Target, an iron chaperone from Actinomycetes: MDVDEYMAGVPAERRAVLEEVRTLCQRELTGFTEVIAYRMPSYLREGVAEVAFASQRQYISLYFLRRDVLDAHNLTGLDVGKGCIRYRRPEAIDLGLIRALLAATAASTGPVC

Starting binder, a 64-residue minibinder: PIFEEIAAAIIKALSQGDGKRALAVVTENRMTGSQMERVLELIKDDQDQVDLFNDVVMEYLRNQ

Backbone model:
């Protein structure tokens, strides 16, 4: 399975926004490789996964594995896990915030944790 | 030889909704990305287990 096939299987109500998220990942994460890893679209730099997104049964999960990225942003009111933001409603995804988190990832060059 | 025992312990934890226990097993055994992919293949037909294990995998990777 590749990312195009993954996107074709995303529920229709989530597909448009996740295509926007994918486009932002591709544009902001210069020098990263887009692959399917852990059964989800993942973005690797130097063989290390730093970003991923998944359409899960109950919600969309957006993973930002660099601690300095999530710690540096105001995520008040969001459902934040360990290295992820969860969205039960696709329309709640703030693409401006996602772009900012992706740009911060691309600008960071130290160890992920 | 030991992978099957580790995978069984993880799957048991996931079947109980116990992400913390699954993470402990992954961490104690220093599972590789390849081994975690193998577990995902074993549970691929149970979306609730896949979803829970995805969070476990990403938390583990974040801590490396």
């Amino acid at each position: 399975m590749d990312v195009d096939e993954y996107m074709a299987g995303v529920p229709a109500e989530r597909r448009a926004v996740l295509e926007e998220v994918r486009t932002l990942c591709q544009r902001e994460l210069t020098g990263f490789t887009e692959v399917i890893a852990y059964r989800m679209p993942s973005y690797l730099r130097e063989g290390v996964a730093e970003v991923a997104f998944a359409s899960q049964r109950q919600y969309i999960s957006l993973y930002f594995l660099r601690r300095d990225v999530l710690d540096a942003h105001n995520l008040t009111g969001l459902d934040v896990g360990k290295g992820c933001i969860r969205y039960r409603r696709p329309e709640a995804i703030d693409l401006g915030l996602i772009r900012a988190l992706l740009a911060a990832t691309a600008a960071s060059t130290g160890p992920v944790c | 030889p030991i992978f099957e025992e580790i995978a069984a312990a993880i799957i048991k934890a996931l079947s109980q909704g116990d992400g913390k226990r699954a993470l402990a097993v992954v961490t104690e055994n220093r599972m590789t990305g390849s081994q975690m992919e193998r577990v995902l293949e074993l549970i691929k037909d149970d979306q609730d287990q896949v979803d829970l294990f995805n969070d476990v995998v990403m938390e583990y990777l974040r801590n490396q």

The site combines a partly hydrophobic patch (target Y38, M40, Y63 and L65) with basic residues (target R39, R57, R67, K82 and R86). The binder meets it with helices 3 and 4. All structures and binding outcomes here are computed, not measured. Each trial edits the template, meaning the best design so far.

## Trial 1

E59K with Q64V is predicted to give a worse binder. In helix 4, E59 lies against target K82, and lysine puts two positive charges together. Repulsion is a plausible cause, though the terminal Q64V may contribute; both residues at 64 only graze target C113.

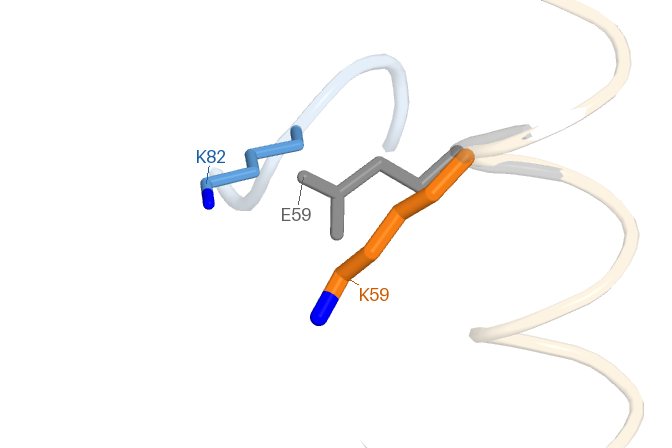
E59K beside target K82, with the old side chain gray, the new one orange and target residues blue. In every panel, a dashed line is a polar contact in that particular model; a bond that most other predictions lack is treated as absent in the text.

## Trial 2

With P1S and V57I, the binder is predicted to outperform the template. Position 1 has no lasting target contact either way. In helix 4, isoleucine rests on target Y38 as valine did, and its extra carbon may cover the ring better, though the edits are not tested separately. Both carry forward.

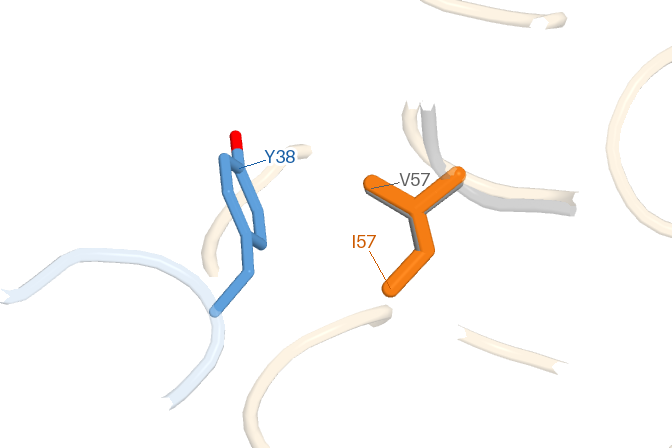
V57I beside target Y38.

## Trial 3

In the L40N variant, predicted recognition of the target is far poorer. From helix 3, L40 touches target Y38 and R39, while asparagine keeps only R39. Binder N54 gains a hydrogen bond to target Q56, but this apparently cannot replace hydrophobic cover on the tyrosine.

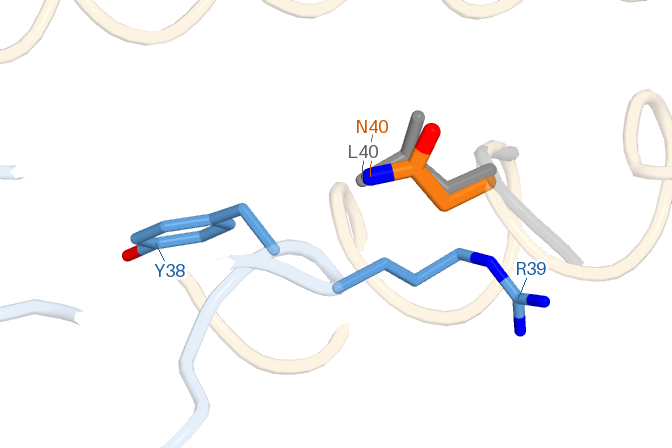
L40N with target Y38 and R39.

## Trial 4

If N54M is introduced, the computed verdict for binding is improvement. In helix 4, asparagine touches target M40, whereas methionine reaches R39 as well. The longer side chain probably fills this space better, and it joins the template.

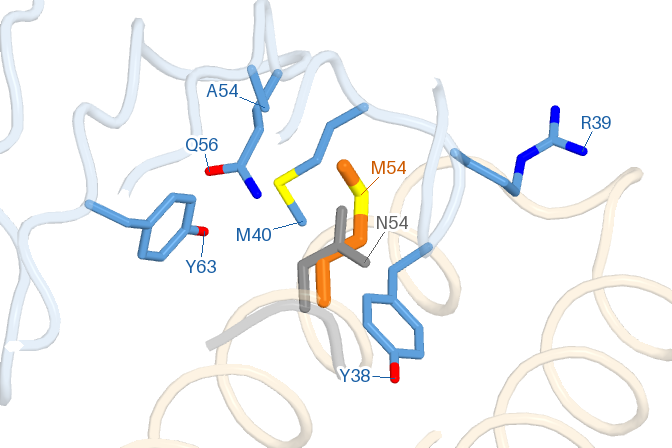
N54M among target Y38, R39, M40 and Q56.

## Trial 5

The G33V, L61E variant loses heavily on predicted affinity. In helix 3, valine leans on target Y38, which glycine only brushed. In helix 4, glutamate keeps leucine's contact with Y38 and adds a hydrogen bond. Partly burying a charge may cost more than that bond returns, but valine, a mediocre helix former, could share the blame.

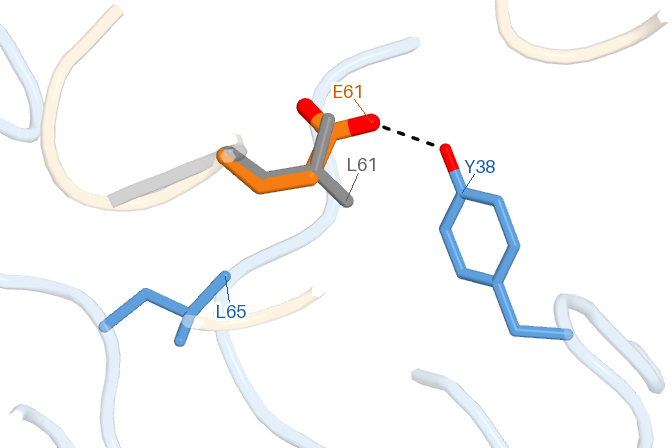
L61E near target Y38 and L65.

## Trial 6

For V25I with V50F, predicted affinity is lower. Position 25, in helix 2, stays off the target. In helix 4, phenylalanine presses on target R39, which valine hardly reached. Binder E37 and E41 gain salt bridges to R39, but binder M36 leaves target Y38. That exchange may be unfavorable, although neither edit is isolated.

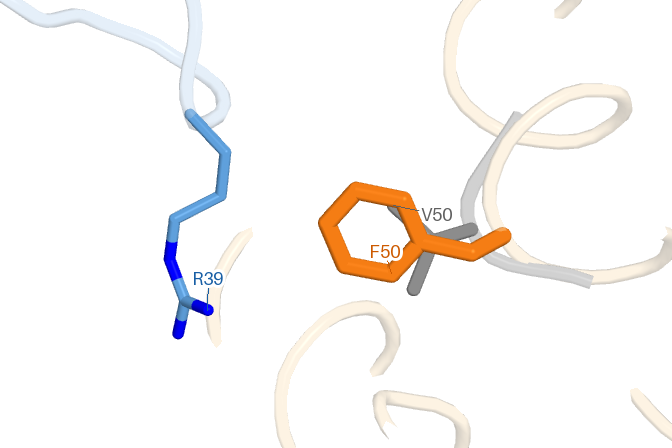
V50F beside target R39.

## Trial 7

Q47L with E59Q is probably a neutral change in predicted binding. Both sit in helix 4. Leucine touches target R57 as glutamine did, and Q59 stays against target K82 while losing the salt bridge that E59 makes in this template. The bridge seems dispensable, unless leucine offsets its loss.

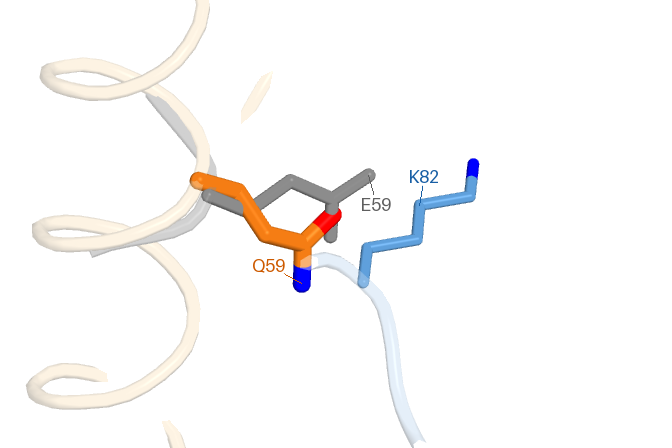
E59Q beside target K82.

## Trial 8

Q47A and M54Q together are expected to bind better than the template. Alanine largely withdraws from target R57. Q54 gives up methionine's contact with target R39, keeps M40, and hydrogen-bonds to Q56 and the Y38 backbone. Binder E41 also gains a salt bridge to R39, and binder M58 gains contact with Y38.

Glutamine may combine methionine's reach with an amide suited to these polar partners, though Q47A could contribute. Both edits carry forward.

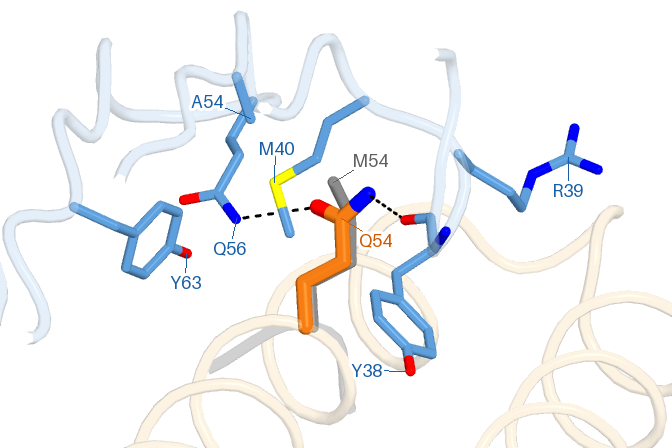
M54Q among target Y38, R39, M40 and Q56.

## Trial 9

In the M58R variant, modelled recognition is much poorer. From helix 4, M58 nestles among target Y38, M40, A52, Y63 and L65. Arginine loses Y38 and A52 and hydrogen-bonds to target S42. One polar bond is probably poor compensation for putting a charge in this hydrophobic pocket.

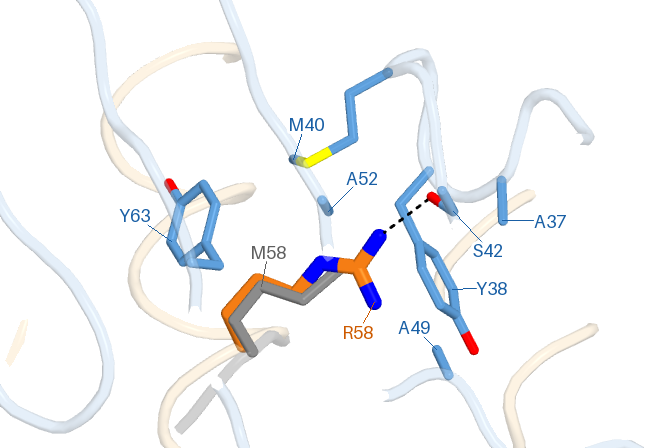
M58R among target Y38, M40, S42, A52 and Y63.

## Trial 10

With M58Y and R62K, the predicted verdict is impairment. Tyrosine keeps methionine's partners, but its rigid ring may fit them less well. One turn along helix 4, R62 touches target L65, R67, K82 and G83, while lysine retains only G83. Either edit could be responsible.

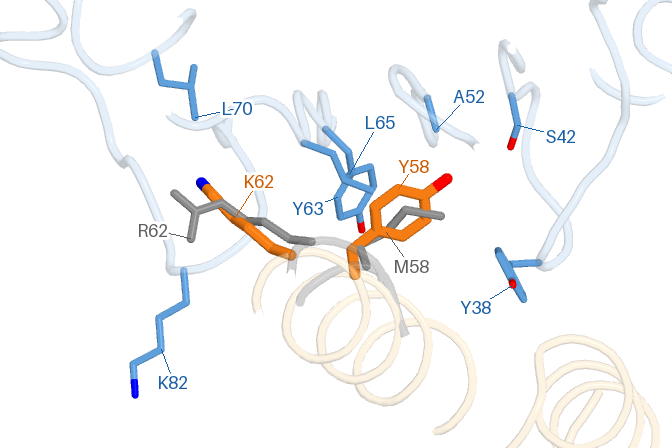
M58Y and R62K near target Y38, Y63, L65 and K82.

## Trial 11

N63I ties with the template on predicted affinity. At the end of helix 4, asparagine hydrogen-bonds to target R67, whereas isoleucine only skims R67 and C113. This peripheral bond appears to add little, perhaps because water can replace it.

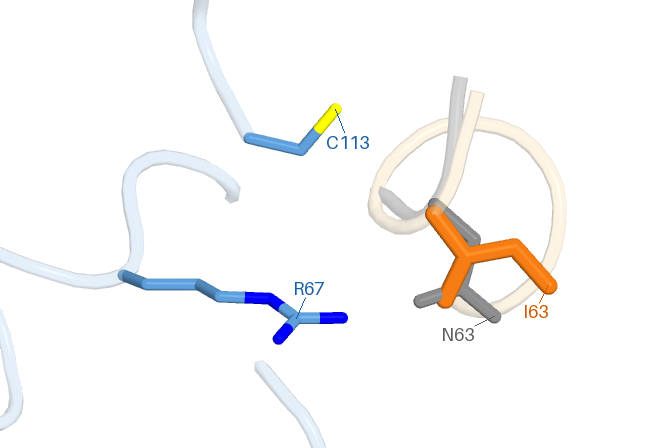
N63I near target R67 and C113.

## Trial 12

For Q54M with Q64M, computed affinity is lower. M54 regains contact with target R39 but cannot make glutamine's hydrogen bonds to Q56 and the Y38 backbone. Binder E41 also loses its salt bridge, while position 64 still only grazes target C113. This supports glutamine at 54, with the caveat that Q64M comes along.

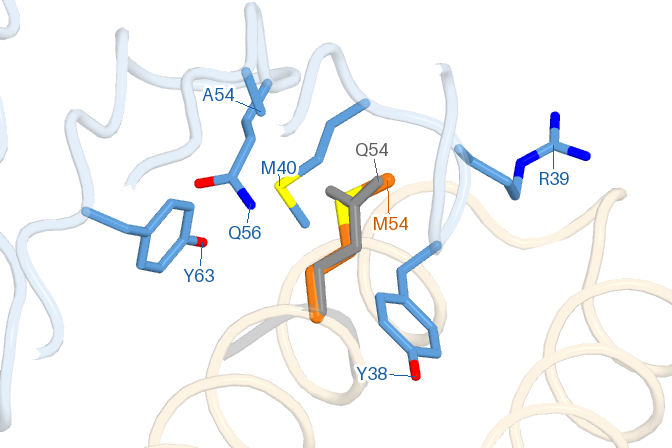
Q54M among target Y38, R39, M40 and Q56.

## Trial 13

R21K with E41D is predicted to be neutral. Position 21, in helix 2, holds no target contact before or after. In helix 3, the shorter aspartate loses glutamate's salt bridge to target R39, suggesting that this bridge matters little.

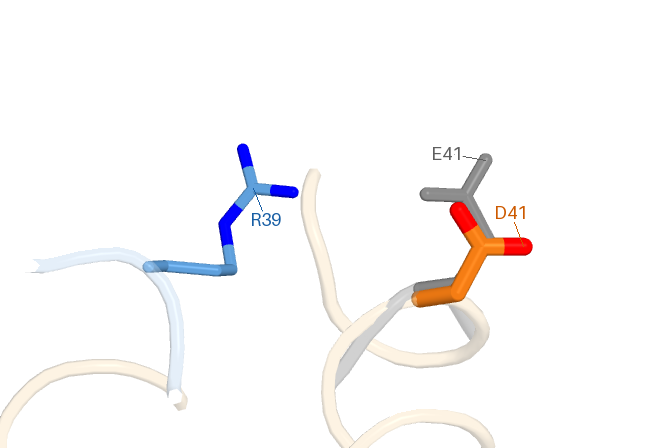
E41D near target R39.

## Trial 14

D51E likely leaves the binder on par with the template in predicted strength. In helix 4, both acids touch target Q56 and hydrogen-bond to the R57 backbone. Glutamate adds packing and a salt bridge with R57, but a backbone hydrogen bond to Q56 disappears and binder D48 stops packing on R57. The gains and losses may cancel.

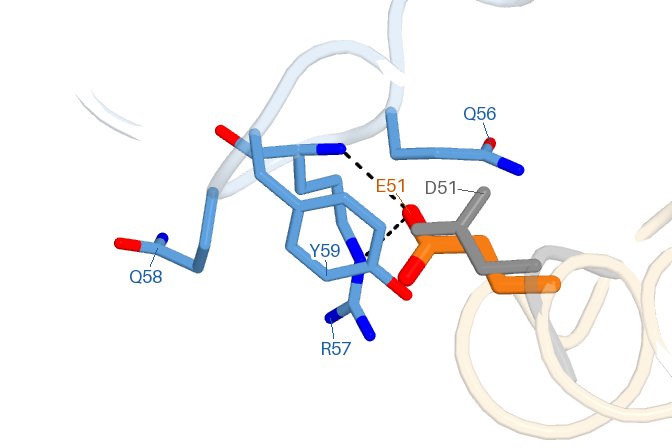
D51E beside target Q56, R57 and Q58.

## Trial 15

In the G33Q, M36L variant, predicted recognition is about equal to the template's. In helix 3, glutamine makes fuller contact with target Y38 than glycine, and leucine takes over methionine's place against it. This side of the tyrosine seems tolerant. Since position 33 can accept a larger residue, suspicion in trial 5 leans toward L61E, without clearing valine.

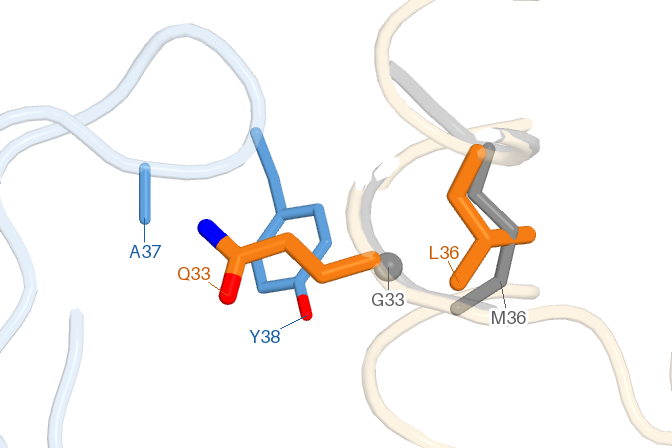
G33Q and M36L beside target A37 and Y38.

## Trial 16

If R62S is introduced, the computed verdict is little change. Serine keeps only target L65, dropping R67, K82 and G83, but it also removes a positive charge beside R67. Relief of repulsion may balance the lost packing. Either way, arginine looks dispensable, which points toward M58Y in trial 10.

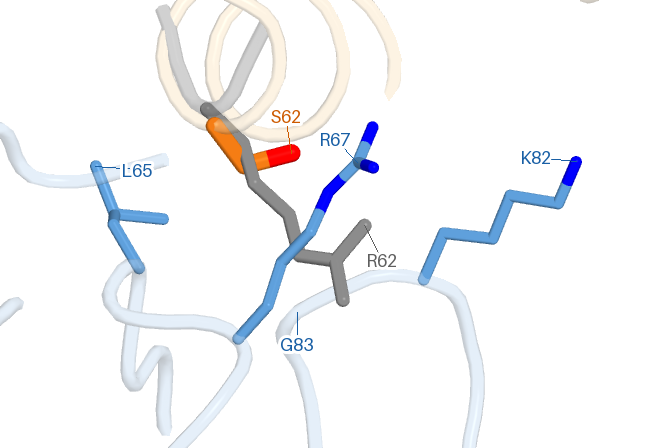
R62S near target L65, R67, K82 and G83.

## Trial 17

The S15A, S34E variant ties on modelled affinity. Neither position 15 in helix 1 nor position 34 in helix 3 keeps a target contact with either residue, which is consistent with the tie.

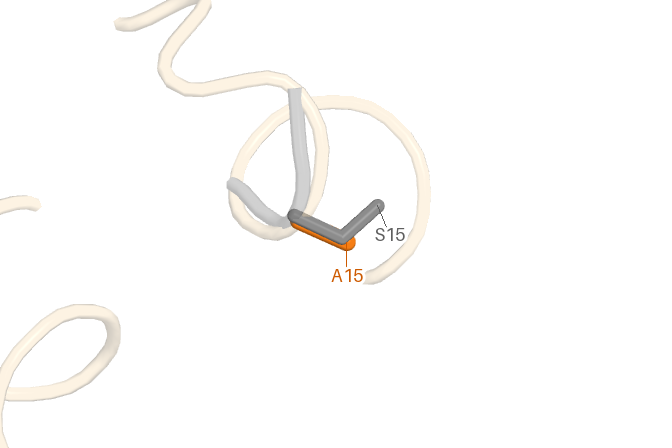
S15A, with no target residue close enough to draw.

## The final design

The best design comes from trial 8 and differs from the start by P1S, Q47A, N54Q and V57I. It is predicted to bind far better than the start, with a confidently modelled interface.

Final binder: SIFEEIAAAIIKALSQGDGKRALAVVTENRMTGSQMERVLELIKDDADQVDLFQDVIMEYLRNQ

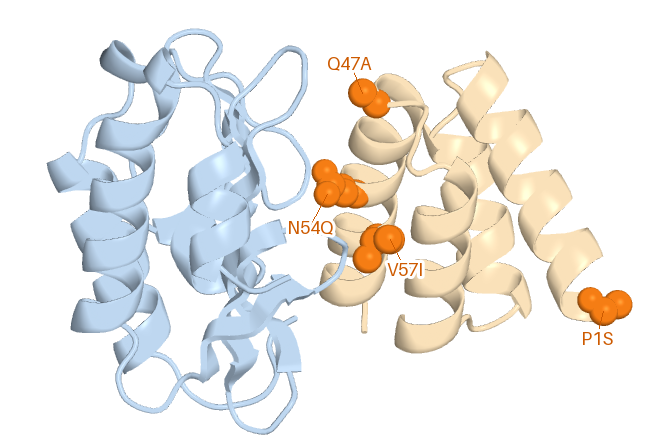
The whole final complex, with the target pale blue, the binder pale orange and side chains that differ from the start as orange spheres.

## What the target wants

The predictions favor hydrophobic cover around target Y38, supplied by binder M36, L40, I57, M58 and L61. The clearest evidence is for leucine at 40 and for flexible, uncharged methionine at 58, which also reaches target M40, A52, Y63 and L65. At 54 they favor a side chain longer than asparagine, probably best as glutamine, which bonds to target Q56 and the Y38 backbone.

Acidic binder residues complement the basic surroundings: D48 and D51 engage target R57, and D55 bonds to Y63 and R86. Their charges are never removed, so their necessity is untested. Positions 41, 62 and 63 can shed contacts at little predicted cost, and 59 appears to accept either glutamate or glutamine.

The predictions argue most directly against a small polar residue at 40 or a positive charge at 58. Paired edits also cast doubt on glutamate at 61, lysine at 59 and aromatic rings at 50 or 58. Throughout, keeping the hydrophobic patch well covered appears to matter more than adding a hydrogen bond or salt bridge.